The target is sporulation protein YabP from Eubacteriales, possibly a single domain of it.

Target sequence: MEDRIMKNHKISLFNRGSGSISGVREVISFDLNEIILDTEQGLLMIHGEDLHVTRLTVEKGEVEIEGVVDSFVYSDSGPGKGEKGGIMRRLFR

Starting nanobody, numbered sequentially along the chain: QVQLVESGGGVVQPGRSLRLSCAASGSISGIIQMGWYRQAPGKQRELVASISNSGRYTNYADSVKGRFTISRDNSKNTMYLQMNSLKPEDTAVYYCYANQLPILDGPVLEPYRYWGQGTQVTVSS

The predicted pose of the binder on its target:
Amino acid sequence: MEDRIMKNHKISLFNRGSGSISGVREVISFDLNEIILDTEQGLLMIHGEDLHVTRLTVEKGEVEIEGVVDSFVYSDSGPGKGEKGGIMRRLFR
Amino acid sequence: QVQLVESGGGVVQPGRSLRLSCAASGSISGIIQMGWYRQAPGKQRELVASISNSGRYTNYADSVKGRFTISRDNSKNTMYLQMNSLKPEDTAVYYCYANQLPILDGPVLEPYRYWGQGTQVTVSS
């Protein structure tokens, strides 16, 4: 039996400035230039300018962001790997 | 506000082990990351290890990789650092930290960082 429920992961982006992300398991880090989320589909790195979180609904796994979005990049540095020191060091500062 | 209390420091011989604990209390909802820094006399504070709130993601300084293990028990709101094969170079004050994404009625502009008061680890012959 599964002891957790998988949720759909979606990204909606309006005018490169308002974003909604679902299927989020946890927020790893954020600053004005980078938001890093653990999602049902992997580690998601959001790059941009003046980024900030406008809404977080932990129970629903939903995050809303604002700013100027440059990119959404998924990383193969999955859970339990921890061995990519340079990348993980950047994530944990 | 989040309060962090370290424990488990002490004086040990090279090659021995210590286990540090960092207990979090207060308004702990929204902690997204915890970890350890250390500061030896006359040196800058340096990152030792960090862990995400779920425990799924960890990071270690190269100097401690393979010898130290970070973990957490969310039922006790406590983070641990198991330090094996200690060397004199590990001598420092160890500080735990926590980054918090506060619960909001509005935009989250940046995470808050909290620090413990530190615990001394001394490794000498």

All structures and binding changes here are computed predictions, not measurements.

## Mutant 1: L109I

L109I, in the binder's CDR3, is predicted to be harmless but no help. Leu109 rests against target His52, and isoleucine keeps that contact while also reaching target Leu32. The two side chains are equal in size and similarly hydrophobic, which may be why the swap matters so little. The starting design remains the running best.

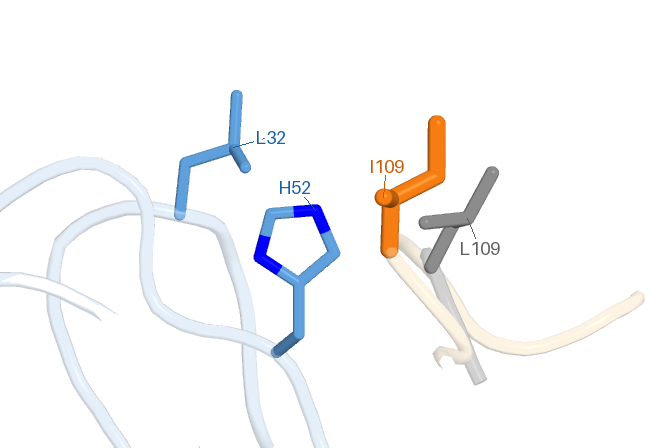
L109I beside target Leu32 and His52, with the old side chain in gray, the new one in orange and target residues in blue. Each close-up shows one of several predicted models, with close polar atoms joined by dashes; a bond that most other predictions lack is treated as absent in the text.

## Mutant 2: P107I

The CDR3 edit P107I outperforms the starting design in silico. Pro107 lies against target His52, whereas Ile107 only grazes target Thr54 and Arg55. The binder settles into a different pose, in which its Gly106 forms a backbone hydrogen bond with target Leu56, its Val108 packs against target Val53, and its Asn99 meets target Phe92. Binder Ser50 and Ser52 leave Phe92, and binder Tyr57 leaves target Met88.

Since the isoleucine touches so little, the benefit plausibly comes from removing proline's backbone constraint, letting the loop pair with a target strand. This mutant becomes the running best.

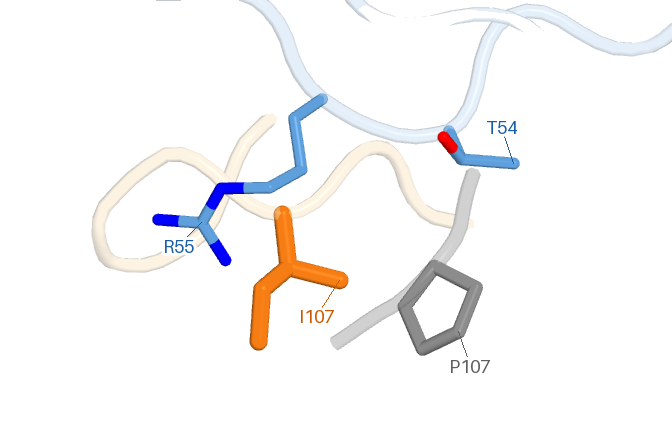
P107I near target Thr54 and Arg55, with the old binder laid onto the new pose.

## Mutant 3: P111N

With P111N, also in CDR3, the nanobody is expected to be a stronger binder. Pro111 packs only on target Phe30. Asparagine keeps that contact, adds target His52 and Val53, and hydrogen bonds to the Val53 backbone. A small amide seems well suited to satisfying a polar backbone group at close quarters.

The pose moves again and may contribute too. Binder Ile32 and Gln33 reach target Ser29, and binder Ser52 reaches target Ile28. Binder Arg56 draws away from the like charge of target Arg25, while CDR3 gives up contacts with target Phe92. The edit joins P107I in the running best.

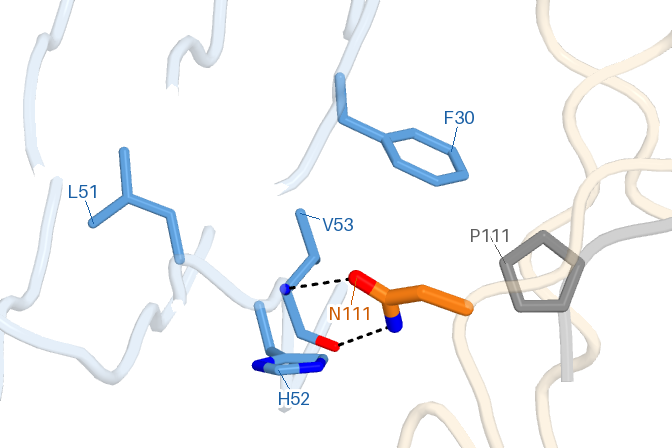
P111N with target Phe30, Leu51, His52 and Val53.

## Mutant 4: L101F

L101F brings a large predicted loss against the running best. Leu101 in CDR3 sits on target Phe30 and Val53, and phenylalanine touches both plus target Leu56. However, binder Asn99 loses its hydrogen bond to the Phe30 backbone, and binder Asn111 comes off target His52. The ring is hydrophobic enough for this patch, but its shape probably disturbs the neighboring residues. Leucine stays.

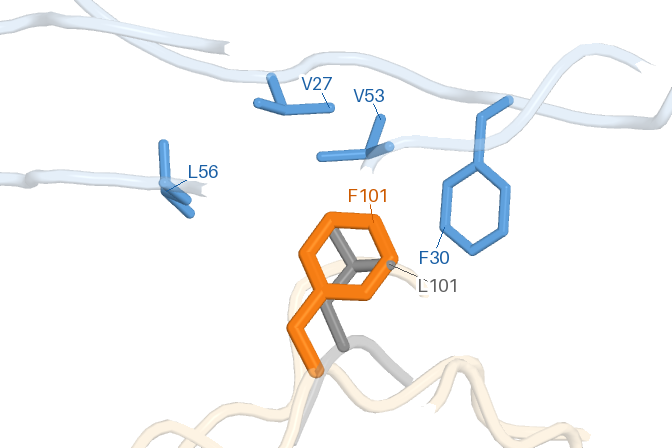
L101F among target Val27, Phe30, Val53 and Leu56.

## Mutant 5: V108L

The V108L mutant is predicted to bind far more weakly. In CDR3, Val108 lies along the target strand from Val53 to Leu56 and makes a backbone hydrogen bond with target Thr54. Leucine retains only packing on Thr54. Binder Asn99 also loses its bond to target Phe30, and binder Ser52 and Asn111 each lose a contact. Valine is short, branches close to the backbone and favors extended conformations, all of which may help the two chains lie together. The edit is dropped.

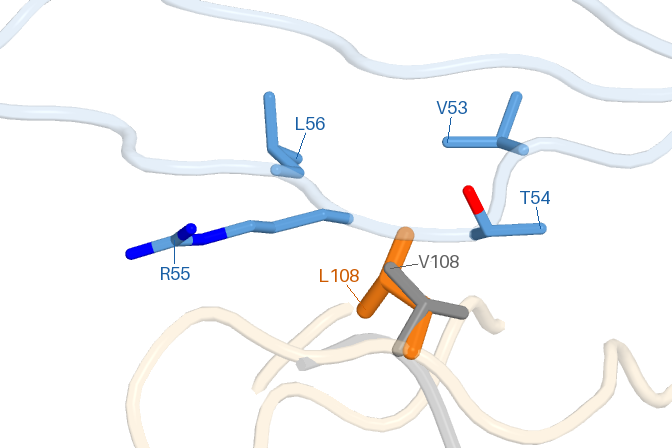
V108L alongside target Val53, Thr54, Arg55 and Leu56.

## Mutant 6: N111W

N111W underperforms the running best by a wide margin in silico. Of the asparagine's contacts with target Phe30, His52 and Val53, tryptophan keeps only Phe30. The hydrogen bond to the Val53 backbone goes, as does the one from binder Asn99 to Phe30. A bulky indole apparently cannot take the place of a compact amide here, and Asn111 is retained.

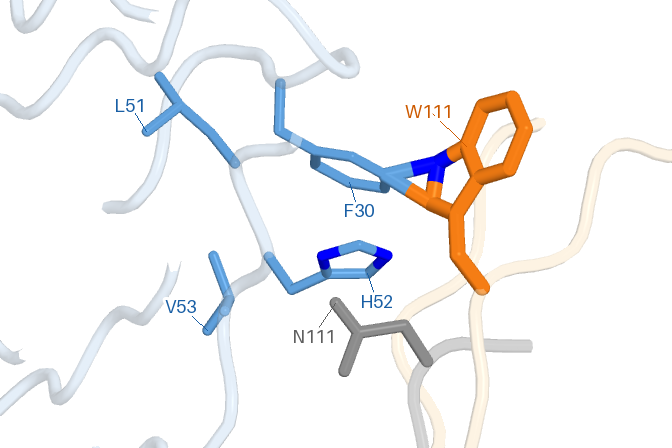
N111W with target Phe30, Leu51, His52 and Val53.

## Mutant 7: G106N

For G106N, the prediction is essentially unchanged binding. Gly106 in CDR3 hydrogen bonds to target Leu56 through the backbone of both residues. Asparagine preserves this bond and adds packing on target Thr57. The position seems to contribute mainly through its backbone, with room for a modest side chain. The running best keeps glycine.

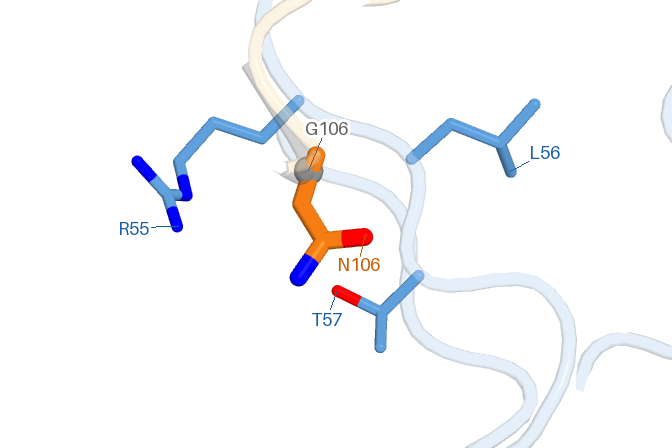
G106N next to target Arg55, Leu56 and Thr57.

## Mutant 8: V108W

V108W is predicted to be very harmful. Valine's packing along target Val53 to Leu56 and its backbone bond to Thr54 give way to glancing contacts with target His52 and Thr54. The pose shifts, the bond between binder Gly106 and target Leu56 breaks, and binder Ser52 and Asn111 again lose contacts. As with leucine, a larger side chain appears to pry the loop from the strand. Val108 remains.

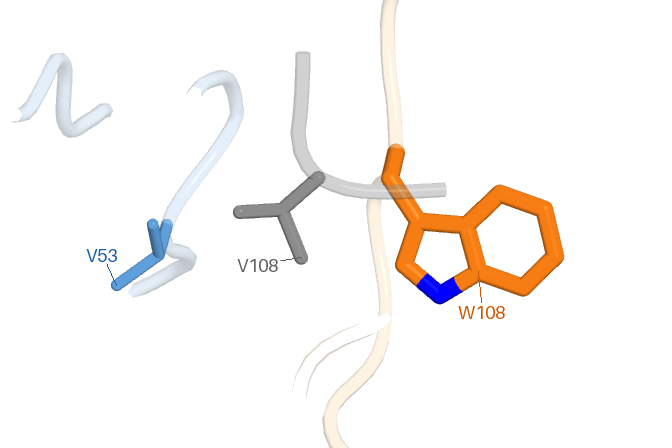
V108W near target Val53, with the old binder laid onto the new pose.

## Mutant 9: N99D

The nanobody carrying N99D is expected to be a weaker binder than the running best. Asn99 in CDR3 both packs on target Phe30 and hydrogen bonds to its backbone, while aspartate keeps just the packing. The shapes are nearly identical, but a carboxylate cannot donate a hydrogen bond as an amide can. That lost donor, perhaps with the cost of partly burying a charge, likely explains the result. The edit is not kept.

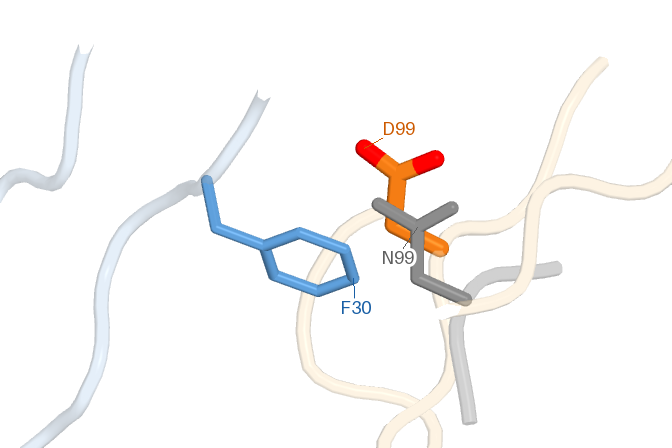
N99D beside target Phe30.

## Mutant 10: L101M

A large predicted loss follows from L101M. Methionine preserves leucine's contacts with target Phe30 and Val53 and adds target Val27, so the contacts alone do not explain the drop. Taken with the phenylalanine result, it suggests that leucine's particular branched shape matters more than reaching additional hydrophobic residues. The running best is unchanged.

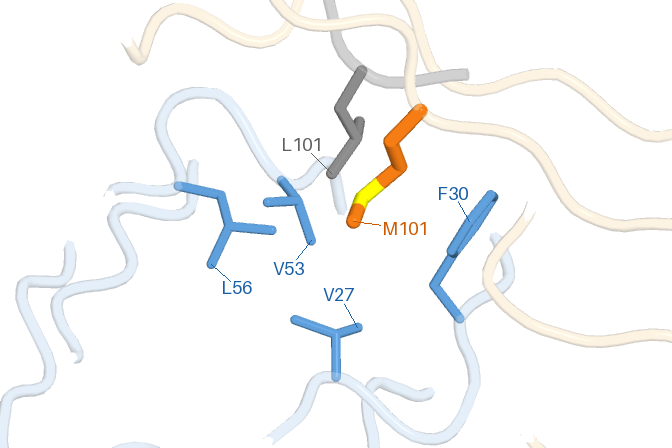
L101M among target Val27, Phe30, Val53 and Leu56.

## Mutant 11: N111I

N111I is predicted to bind much more weakly. The complex cannot be modelled with confidence, so there are no reliable new contacts to compare with those of Asn111 on target Phe30, His52 and Val53. Isoleucine's side chain cannot hydrogen bond to the Val53 backbone, which is one possible cause. The edit is set aside.

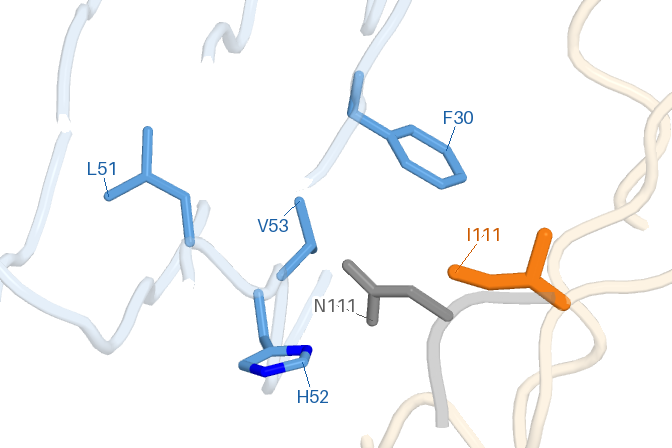
N111I with target Phe30, Leu51, His52 and Val53.

## Mutant 12: S52R

In CDR2, S52R strongly underperforms in silico. Binder Ser52 hydrogen bonds to target Glu26 and touches target Ile28. Arginine packs on both and forms a salt bridge with Glu26, and CDR3 gains contacts with target Val27 and Phe30. But binder Ser54 loses both of its hydrogen bonds to Glu26, and binder Ile32 leaves target Ser29. The long side chain seems to disrupt a close polar network that the salt bridge cannot replace. Serine stays.

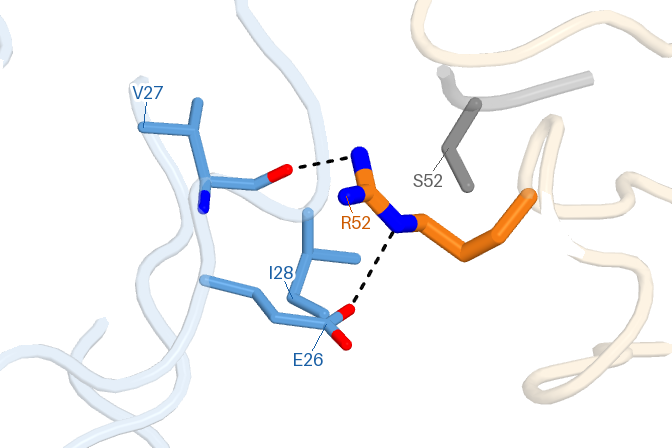
S52R facing target Glu26, Val27 and Ile28.

## Mutant 13: S52L

S52L is predicted to be harmful, though less so than arginine. Leucine keeps the packing on target Ile28 but has no hydroxyl to offer target Glu26. Binder Ser54 loses its backbone bond to Glu26, binder Ile32 leaves target Ser29, and binder Arg56 comes close to the like charge of target Arg25. New packing on target Val27 and Phe92 does not compensate. Both substitutions point to a need for a small polar residue, and Ser52 is retained.

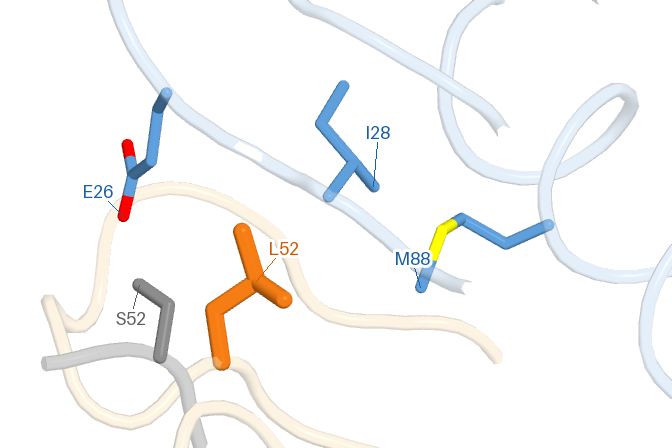
S52L with target Glu26, Ile28 and Met88.

## Mutant 14: R113K

R113K, toward the end of CDR3, gives a predicted gain. Arg113 only brushes target Phe30 and Asp31, and lysine makes no consistent contact with the target. The positive charge is conserved, and elsewhere binder Ile32 loses its packing on target Ser29. These contacts do not account for the improvement. The mutant becomes the running best, carrying P107I+P111N+R113K.

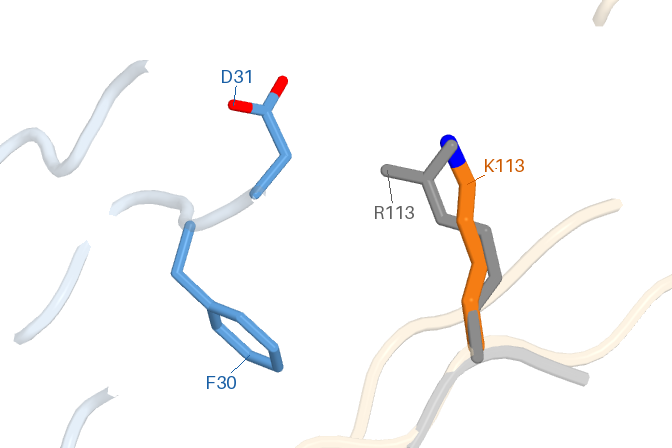
R113K near target Phe30 and Asp31.

## Mutant 15: T58H

The CDR2 edit T58H performs about as well as the running best in silico. Thr58 lightly touches Gly82 and Glu83 in a target loop, and histidine has no lasting contact. With so little interaction to lose, this position appears peripheral. The edit is not carried forward.

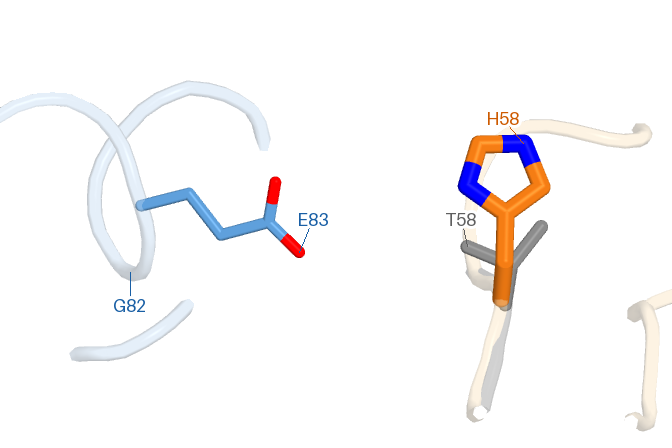
T58H near target Gly82 and Glu83.

## Mutant 16: Y57E

Y57E is expected to make the nanobody a weaker binder. Tyr57 in CDR2 packs on target Ile28, Asp38, Leu43 and Pro79, and hydrogen bonds to Asp38. Glutamate keeps only Ile28 and Leu43 and places a negative charge beside Asp38.

The pose shifts, breaking the salt bridge from binder Arg56 to Asp38 and the contact of binder Ser52 with Ile28, although some packing is gained on target Val27, Ser29 and Leu56. Charge repulsion and the missing ring probably both contribute. Tyrosine stays.

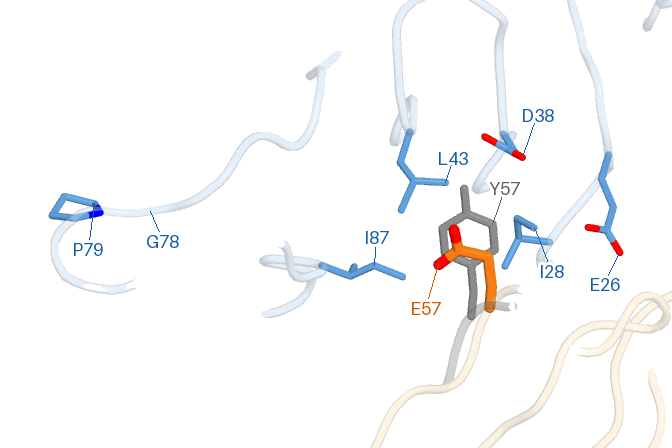
Y57E with target Glu26, Ile28, Asp38, Leu43 and Pro79.

## Mutant 17: V108L

V108L, now made with R113K present, again produces a large predicted loss. Valine packs on target Val53, Thr54 and Arg55 and bonds to the Thr54 backbone, whereas leucine merely skims target His52 and Thr54. In the altered pose, binder Asn99 and Gly106 lose their hydrogen bonds to target Phe30 and Leu56, and binder Tyr57 leaves target Pro79. The repeat supports the idea that valine's compact shape holds the loop in place, and the edit is dropped.

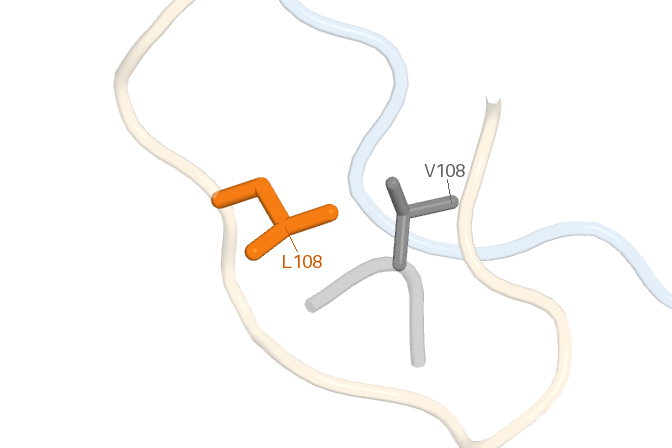
V108L, with the old binder laid onto the new pose and no target residue close enough to be drawn.

## Mutant 18: N111L

With N111L, the nanobody is predicted to bind far more weakly than the running best. Leucine hardly reaches target Phe30 and loses the asparagine's packing on target His52 and Val53, along with the hydrogen bond. The pose changes, bringing binder Tyr57 onto target Gly78 but pulling Ile32 and Gln33 of CDR1 off target Val27, Ser29 and Phe30. Leucine is fairly close to asparagine in shape, so the amide's polarity looks important in itself. Asn111 stays.

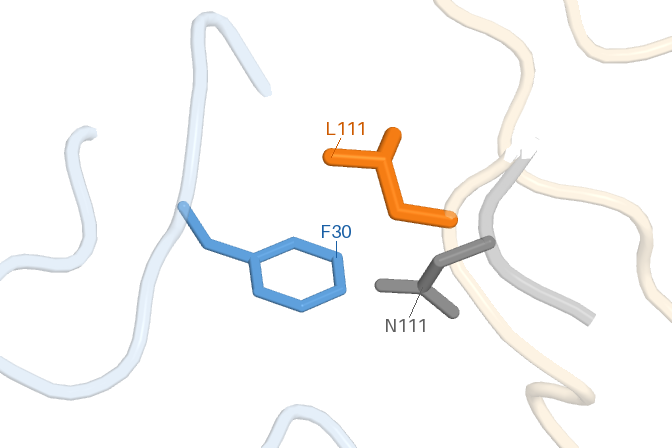
N111L near target Phe30, with the old binder laid onto the new pose.

## The overall best design

The best design is mutant 14, P107I+P111N+R113K. It is expected to be a much stronger binder than the starting nanobody, and its interface is modelled with confidence.

Final sequence: QVQLVESGGGVVQPGRSLRLSCAASGSISGIIQMGWYRQAPGKQRELVASISNSGRYTNYADSVKGRFTISRDNSKNTMYLQMNSLKPEDTAVYYCYANQLPILDGIVLENYKYWGQGTQVTVSS

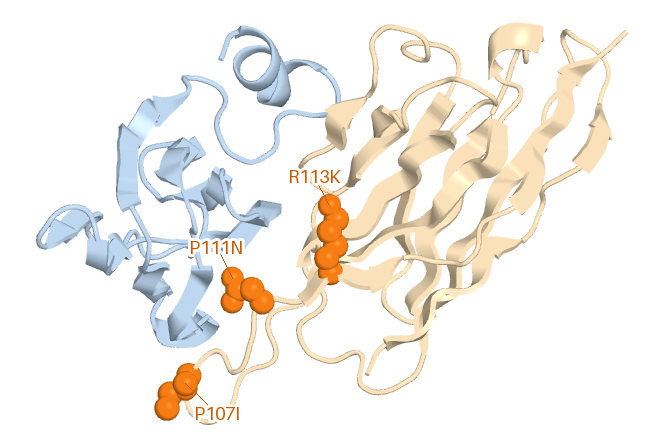
The whole final complex, with the target in pale blue, the binder in pale orange and side chains that differ from the start as orange spheres.

## What the predictions favor

Along the target strand from His52 to Leu56, the predictions favor a CDR3 that lies close enough to pair backbone to backbone, through binder positions 106 and 108. Position 108 needs compact valine rather than leucine or tryptophan, while 106 accepts glycine or asparagine. Isoleucine does better than proline at 107.

Around target Phe30 and Val53, the favored arrangement is leucine at binder position 101, with asparagines at 99 and 111 hydrogen bonding to the target backbone. Avoid phenylalanine or methionine at 101, aspartate at 99 and hydrophobic replacements at 111.

On the CDR2 side, target Glu26 is best met by the small hydroxyls of binder Ser52 and Ser54, and target Asp38 by binder Arg56 and Tyr57, whose ring also covers target Ile28 and Leu43. Avoid bulk at 52 and negative charge at 57. Binder positions 58 and 109 tolerate the substitutions tried, and lysine is preferred to arginine at 113 for reasons that remain unclear. Overall, the predictions favor preserving close packing and hydrogen bonds over adding contacts with larger side chains.